User: The target is a DUF3303 domain-containing protein from the TACK group, possibly just one domain of it: MRYVLITKPYGDPSRDEVVKAMGIAKRIVENPESAVPNAKLLFAYAGKAKPEFYTAWEASDPEGLAEEFLKFTPLGFHTELLPVESLDEWLARFI

The starting nanobody is: QVQLQESGGGLVQAGGSLRLSCAASGNISIRLYTGWYRQAPGKEREFVAAIDSDDSTHYADSVKGRFTISRDNAKNTVYLQMNSLKPEDTAVYYCASVFGLYWGQGTQVTVSS

Predicted structure:
Amino acid sequence: MRYVLITKPYGDPSRDEVVKAMGIAKRIVENPESAVPNAKLLFAYAGKAKPEFYTAWEASDPEGLAEEFLKFTPLGFHTELLPVESLDEWLARFI
Amino acid sequence: QVQLQESGGGLVQAGGSLRLSCAASGNISIRLYTGWYRQAPGKEREFVAAIDSDDSTHYADSVKGRFTISRDNAKNTVYLQMNSLKPEDTAVYYCASVFGLYWGQGTQVTVSS
């Protein structure tokens, strides 16, 4: 199963909170298998116009995936988890 | 079967109060992360409030000091107490668990001026 996670501020995080959030994001990008066991990071992008980022994952345990992203919440960033499929898979069901 | 059921929405005058409930059934874990989101017509869905597994609470700036999220683990239910309501609080309010892996159907809140 594939998921897209969108993480963005829900307030005005302090400089210290932003630095801590960047540290968590760095661990995810550099060692995704250690950060989220049994999940594969497919892509990670940051918004250039807004302070938000997008990750995509192949995972069998979306609750375990969500637990890593809970670390952002006390730092002023909330996450939305979206179950997704490839466009090819979606189109194949349309016909 | 995933079941989040919102209730408590309605029509209220500005300055009034409402209490929303989100009851979970089946194997939905509300202890991990449960929150409220809202969507006004023509607008993107926005974060309102969340309660974490350690009972820490988080609020959007626009509702801080007016709204209170709480959880009753025995009833598997999360509440949103909304006080000092304003017309700009008018929206469909959605309960979500696990960052929106599970969603309720939404409940309409309308605040008249």
């Amino acid at each position: 199963m594939r998921y897209v996670l969108i993480t963005k501020p829900y307030g005005d995080p302090s400089r210290d909170e932003v630095v801590k959030a960047m540290g968590i994001a760095k661990r995810i990008v550099e060692n995704p298998e250690s950060a989220v066991p049994n999940a594969k990071l497919l892509f990670a992008y940051a918004g250039k116009a807004k302070p938000e980022f997008y990750t995509a994952w192949e995972a069998s345990d979306p609750e375990g995936l969500a637990e890593e992203f809970l670390k952002f919440t006390p730092l002023g960033f909330h996450t939305e988890l979206l179950p997704v499929e490839s466009l090819d898979e979606w189109l194949a069901r349309f016909i | 079967q995933v079941q989040l059921q919102e209730s408590g929405g309605g029509l209220v005058q500005a300055g009034g109060s409402l209490r929303l409930s989100c009851a979970a059934s089946g194997n939905i874990s509300i202890r991990l992360y449960t929150g409220w989101y809202r969507q006004a017509p023509g607008k993107e869905r926005e974060f309102v409030a969340a309660i974490d597994s350690d009972d820490s609470t988080h609020y959007a700036d626009s509702v801080k000091g007016r709204f209170t999220i709480s959880r009753d683990n025995a009833k598997n239910t999360v509440y949103l107490q909304m006080n000092s309501l304003k017309p700009e609080d008018t929206a469909v309010y959605y309960c979500a668990s696990v960052f929106g892996l599970y969603w309720g159907q939404g409940t309409q809140v309308t605040v008249s001026s």

Where is the site?

Advisor: It spans a helical stretch of the target from Pro62 to Thr73, a strand from His78 to Pro83, and nearby residues including Tyr10 to Asp12 and Pro74. Numbering is sequential along each chain, not an antibody scheme. Structures and binding effects alike are computed, so either may be mistaken.

User: The starting nanobody is the working design. What does H58K+F99K do?

Advisor: It underperforms in silico. The swaps put lysines in CDR2 and CDR3, but neither this candidate nor the start has a reliable pose, so contacts cannot explain why.

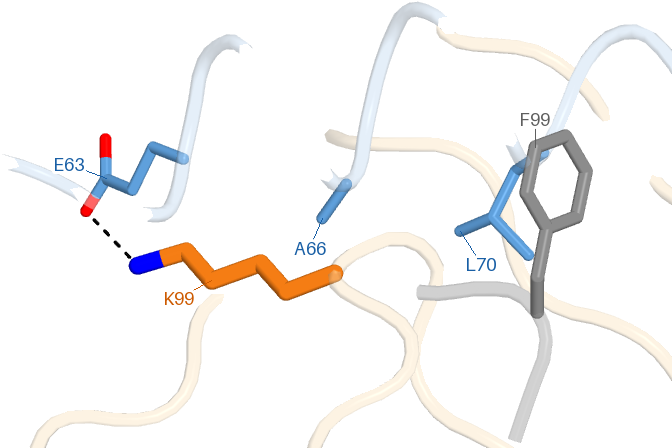
F99K near target Glu63, Ala66 and Leu70, with the old binder overlaid on the new pose; old side chains are gray, new ones orange and target residues blue. The close-ups each come from a single predicted structure, whose polar contacts are dashed; the description keeps to bonds found in a majority of the models.

User: And L32Y+L101Y?

Advisor: The predicted effect is negative. Tyrosines replace leucines in CDR1 and CDR3, and the binding geometry stays uncertain.

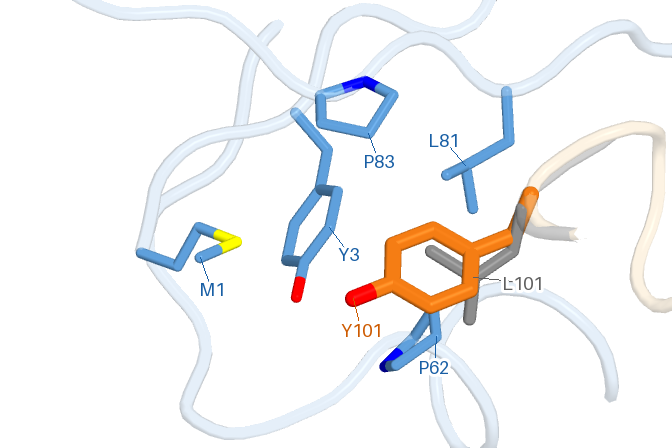
L101Y with target Tyr3, Pro62, Leu81 and Pro83.

User: What about L101F alone?

Advisor: This candidate underperforms in silico. An aromatic ring may suit this CDR3 position less than leucine, though there is no dependable pose to show why.

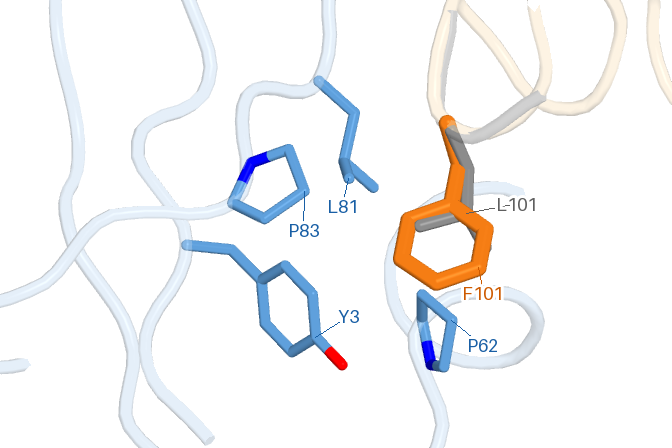
L101F with target Tyr3, Pro62, Leu81 and Pro83.

User: How does Y59W+F99M fare?

Advisor: The predicted effect is roughly neutral. A larger ring in CDR2 and a flexible methionine in CDR3 leave the pose unresolved.

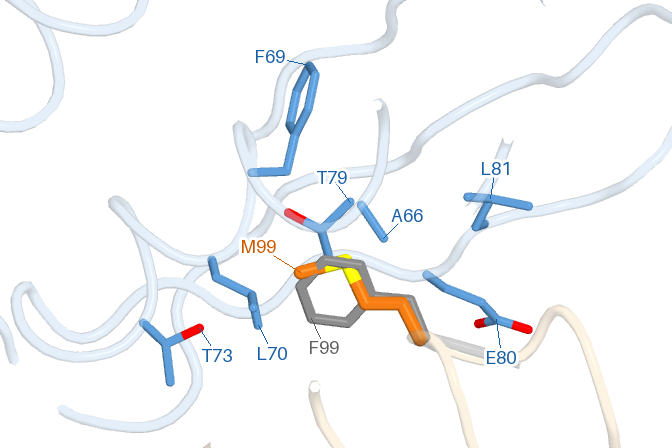
F99M with target Ala66, Leu70, Thr79 and Leu81.

User: And F99L+L101W?

Advisor: The pair underperforms in silico. One CDR3 side chain shrinks and another grows, with no trustworthy contacts to separate their effects.

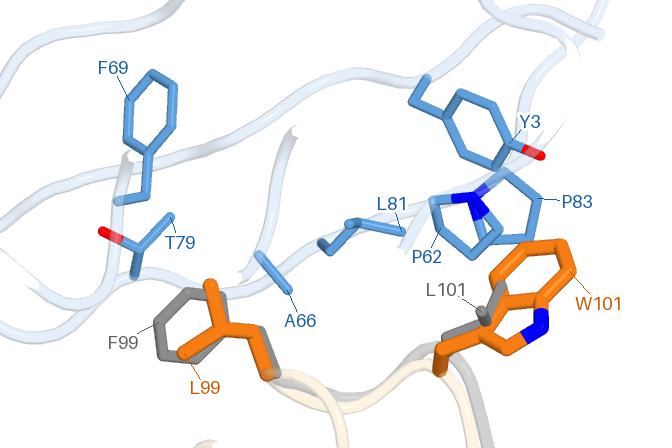
F99L and L101W with target Pro62, Ala66, Leu81 and Pro83.

User: What happens with Y33R+L101S?

Advisor: Its predicted effect is negative. The nanobody gains a charge in CDR1 and a small polar residue in CDR3, but its placement remains unclear.

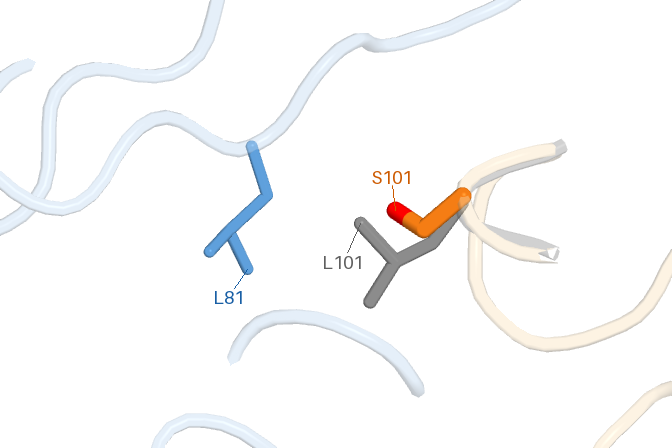
L101S near target Leu81, with the old binder overlaid on the new pose.

User: And V98I?

Advisor: It performs about the same in silico. One extra carbon in CDR3 does not settle the pose, and the start remains the working design.

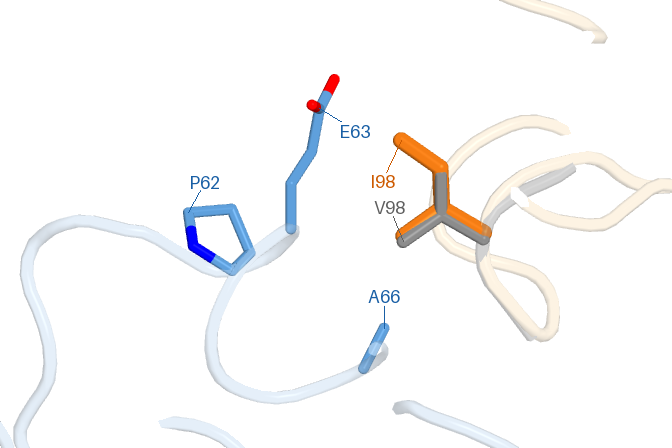
V98I with target Pro62, Glu63 and Ala66.

User: What does H58F+F99L do?

Advisor: It outperforms the start in silico and becomes the working design. A credible pose now appears. The binder's Phe58 rests against target Tyr10, Thr73 and Pro74. Its Leu99 nestles against target Ala66, Leu70 and Thr79, and forms a backbone-to-backbone hydrogen bond with target Leu81. Both side chains plausibly suit these largely nonpolar surfaces, but neither swap is tested alone, so the credit belongs to the pair.

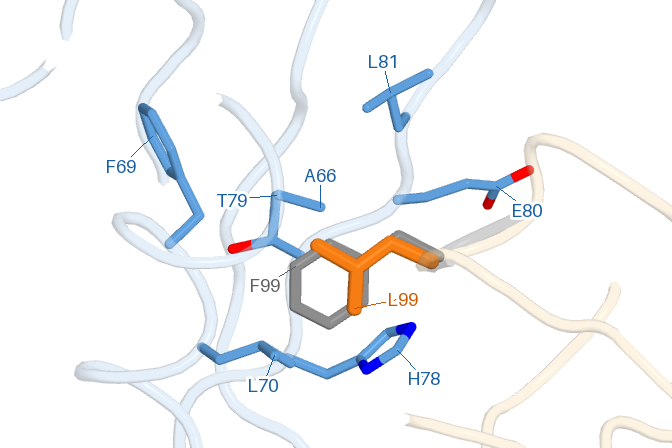
F99L with target Ala66, Leu70, Thr79 and Leu81.

User: How about G100T?

Advisor: The predicted effect is strongly positive, making this the working design. In CDR3, Gly100 only grazes target Leu81, whereas Thr100 lies against target Glu80 and hydrogen-bonds to the backbone of Leu81. Threonine probably helps by offering both packing surface and a hydroxyl beside the strand, and it may stiffen the loop.

The binder's Leu99 trades its backbone bond to target Leu81 for packing against it. The gain comes despite the loss of binder Tyr33's contact with target Thr73 and binder Arg45's salt bridge to target Glu80.

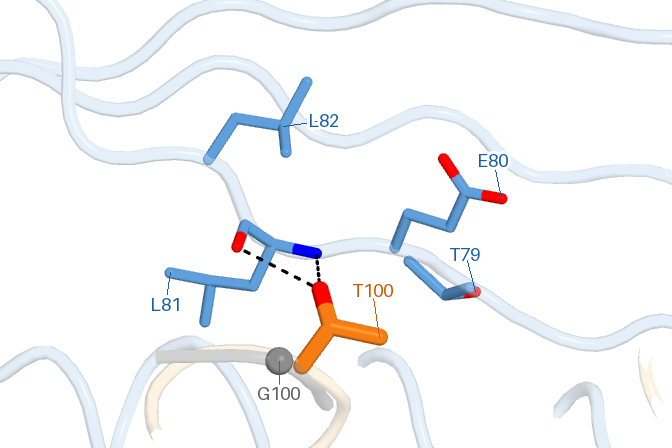
G100T with target Thr79, Glu80, Leu81 and Leu82.

User: And Y59R+L99F?

Advisor: This candidate underperforms badly in silico. Binder position 59 merely brushes target Tyr10 either way. Phe99 keeps the leucine's partners and adds target Phe69, while binder Leu32 and Tyr33 gain contacts with target Glu63 and Thr73, respectively. The added contacts do not explain the drop. The ring may fit awkwardly, or the arginine may be responsible.

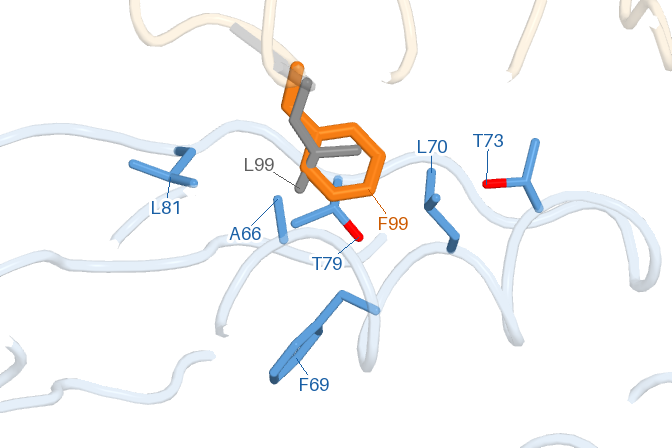
L99F with target Ala66, Phe69, Leu70 and Leu81.

User: What about Y59A+L101Q?

Advisor: The predicted effect is strongly negative. Binder Ala59, like the tyrosine, hardly meets target Tyr10. Binder Leu101 covers target Pro62, Leu81 and Pro83, but glutamine reaches only the first two. A polar amide seems a poor match for that patch, although Y59A may contribute.

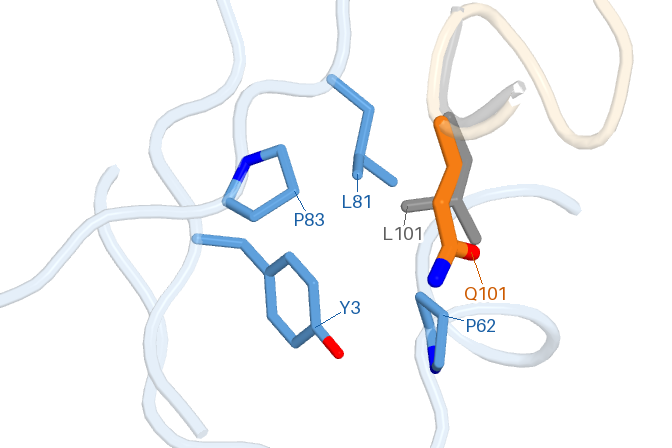
L101Q with target Pro62, Leu81 and Pro83.

User: And I30L+L101Q?

Advisor: It underperforms in silico. Position 30 in CDR1 makes no lasting target contact with either side chain. Binder Gln101 again misses target Pro83, making it the likelier cause.

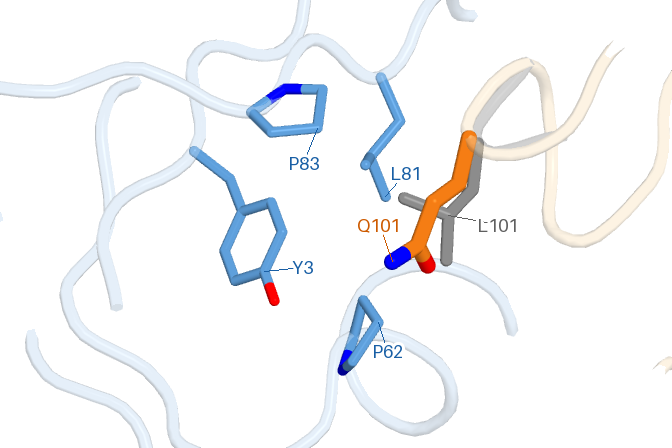
L101Q beside target Tyr3, Pro62, Leu81 and Pro83.

User: How does Y59A+V98N do?

Advisor: Here the predicted effect is negative. Binder Val98 sits against target Glu63, while asparagine only skims Glu63 and Ala66. Position 59 stays marginal. Binder Leu99 and Leu101 both lose their packing on target Leu81, and Leu101 also loses Pro83. Binder Tyr33 and Arg45 regain their earlier contacts and Asp61 meets target Gly11, but these apparently cannot offset a loosened CDR3.

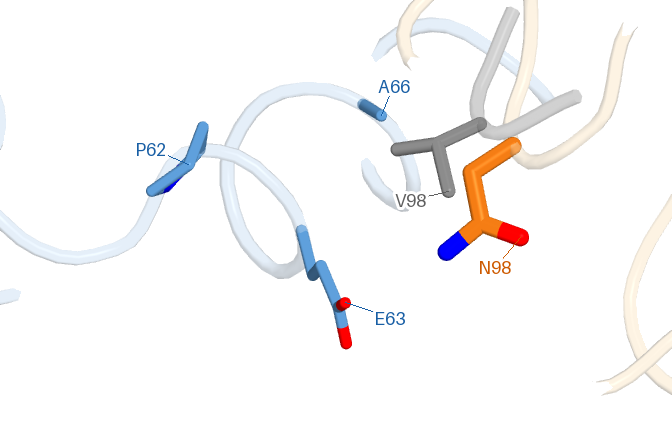
V98N with target Pro62, Glu63 and Ala66.

User: And S29E+V98M?

Advisor: The pair underperforms in silico. Position 29 in CDR1 has no stable target contact before or after. Binder Met98 keeps target Glu63 and adds Ala66, and binder Asp61 meets target Gly11, but binder Leu101 loses target Pro83. The longer side chain may nudge CDR3 out of place, though the added negative charge could also matter.

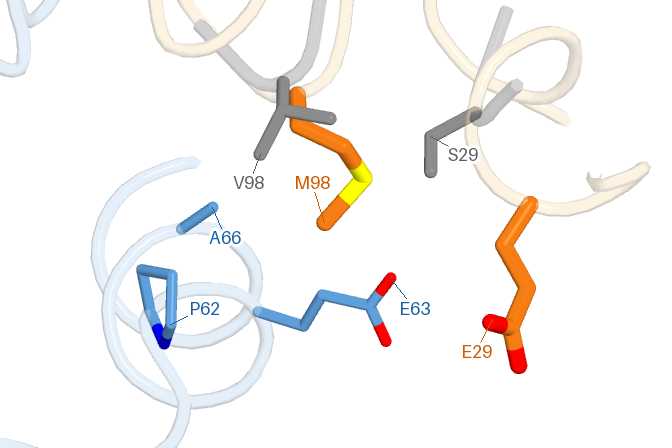
V98M and S29E, with target Pro62, Glu63 and Ala66.

User: What does I30S+L99H do?

Advisor: Its predicted effect is strongly negative, and the pose becomes unreliable. Binder Ile30 has no regular partner, whereas Leu99 contacts target Ala66, Leu70, Thr79 and Leu81. A polar ring in that hollow is the likelier problem, though serine could alter CDR1's shape.

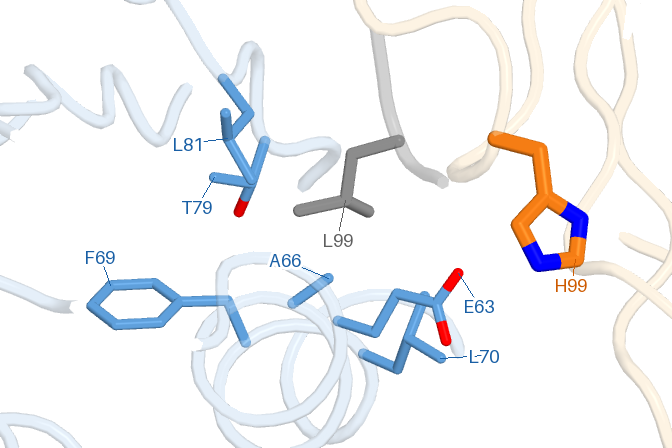
L99H overlaid on the earlier design's pose, with target Ala66, Leu70, Thr79 and Leu81.

User: And L101Q by itself?

Advisor: It underperforms by a wide margin in silico. The binder's glutamine keeps target Pro62 and Leu81 but loses Pro83. This swap alone is enough for a large predicted loss, supporting the inference that the patch prefers leucine's nonpolar surface. The contacts do not explain the milder loss when I30L accompanies it.

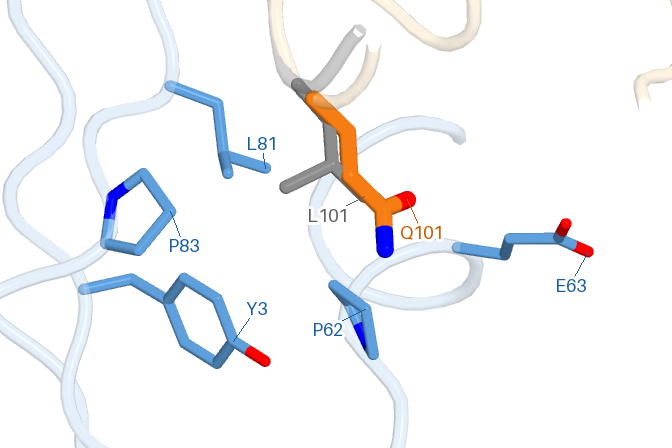
L101Q with target Pro62, Glu63, Leu81 and Pro83.

User: What about L32K+Y33W?

Advisor: This candidate outperforms the working design in silico and replaces it. In CDR1, Leu32 leans on target Glu67 and Leu70, whereas Lys32 forms salt bridges with target Glu63 and Glu67. Binder Trp33 keeps the tyrosine's contact with target Leu70, and framework Tyr37 gains packing against target His78. Charge pairing along the acidic helix is a plausible reason, but the larger ring may help too, and the swaps are not tested separately.

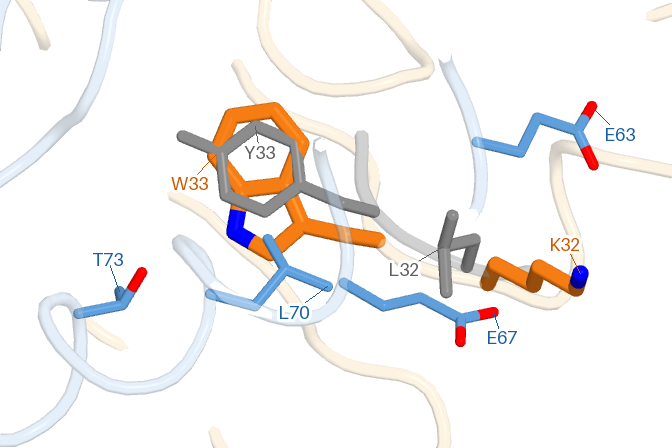
L32K and Y33W with target Glu63, Glu67, Leu70 and Thr73.

User: Which design comes out best overall?

Advisor: That last one, carrying L32K+Y33W+H58F+F99L+G100T. It far outperforms the start in silico and has a confidently predicted interface.

Its sequence is: QVQLQESGGGLVQAGGSLRLSCAASGNISIRKWTGWYRQAPGKEREFVAAIDSDDSTFYADSVKGRFTISRDNAKNTVYLQMNSLKPEDTAVYYCASVLTLYWGQGTQVTVSS

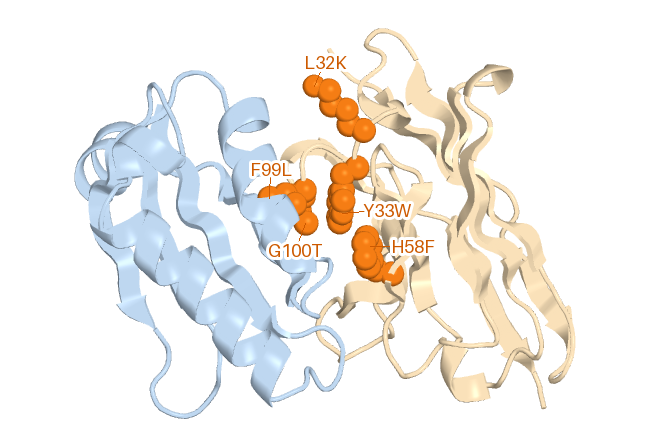
The whole final complex, with the target pale blue, the binder pale orange and side chains that differ from the start as orange spheres.

User: So what does this target want from a binder?

Advisor: The predictions favor a CDR3 that bridges the target's helix and strand. That means binder Val98 against target Glu63, Leu99 among target Ala66, Leu70, Thr79 and Leu81, Thr100 bonded to the strand's backbone, and Leu101 over target Pro62, Leu81 and Pro83. Single swaps give the clearest support for Thr100 and Leu101.

Around that core, they favor a positive residue at binder position 32 facing the target's glutamates, and aromatics at 33, against target Leu70, and at 58, against target Tyr10, Thr73 and Pro74. Each of these is tested only in a pair. The framework also contributes, with Tyr37 and Phe47 meeting target His78, and Asp61 meeting target Gly11 and Asp12.

They disfavor glycine at binder position 100 and glutamine at 101. More tentatively, they disfavor rings at 99 or 101 and asparagine or methionine at 98. Extra contacts alone do not ensure better predicted binding, especially when CDR3 loses its hold on target Leu81 or Pro83.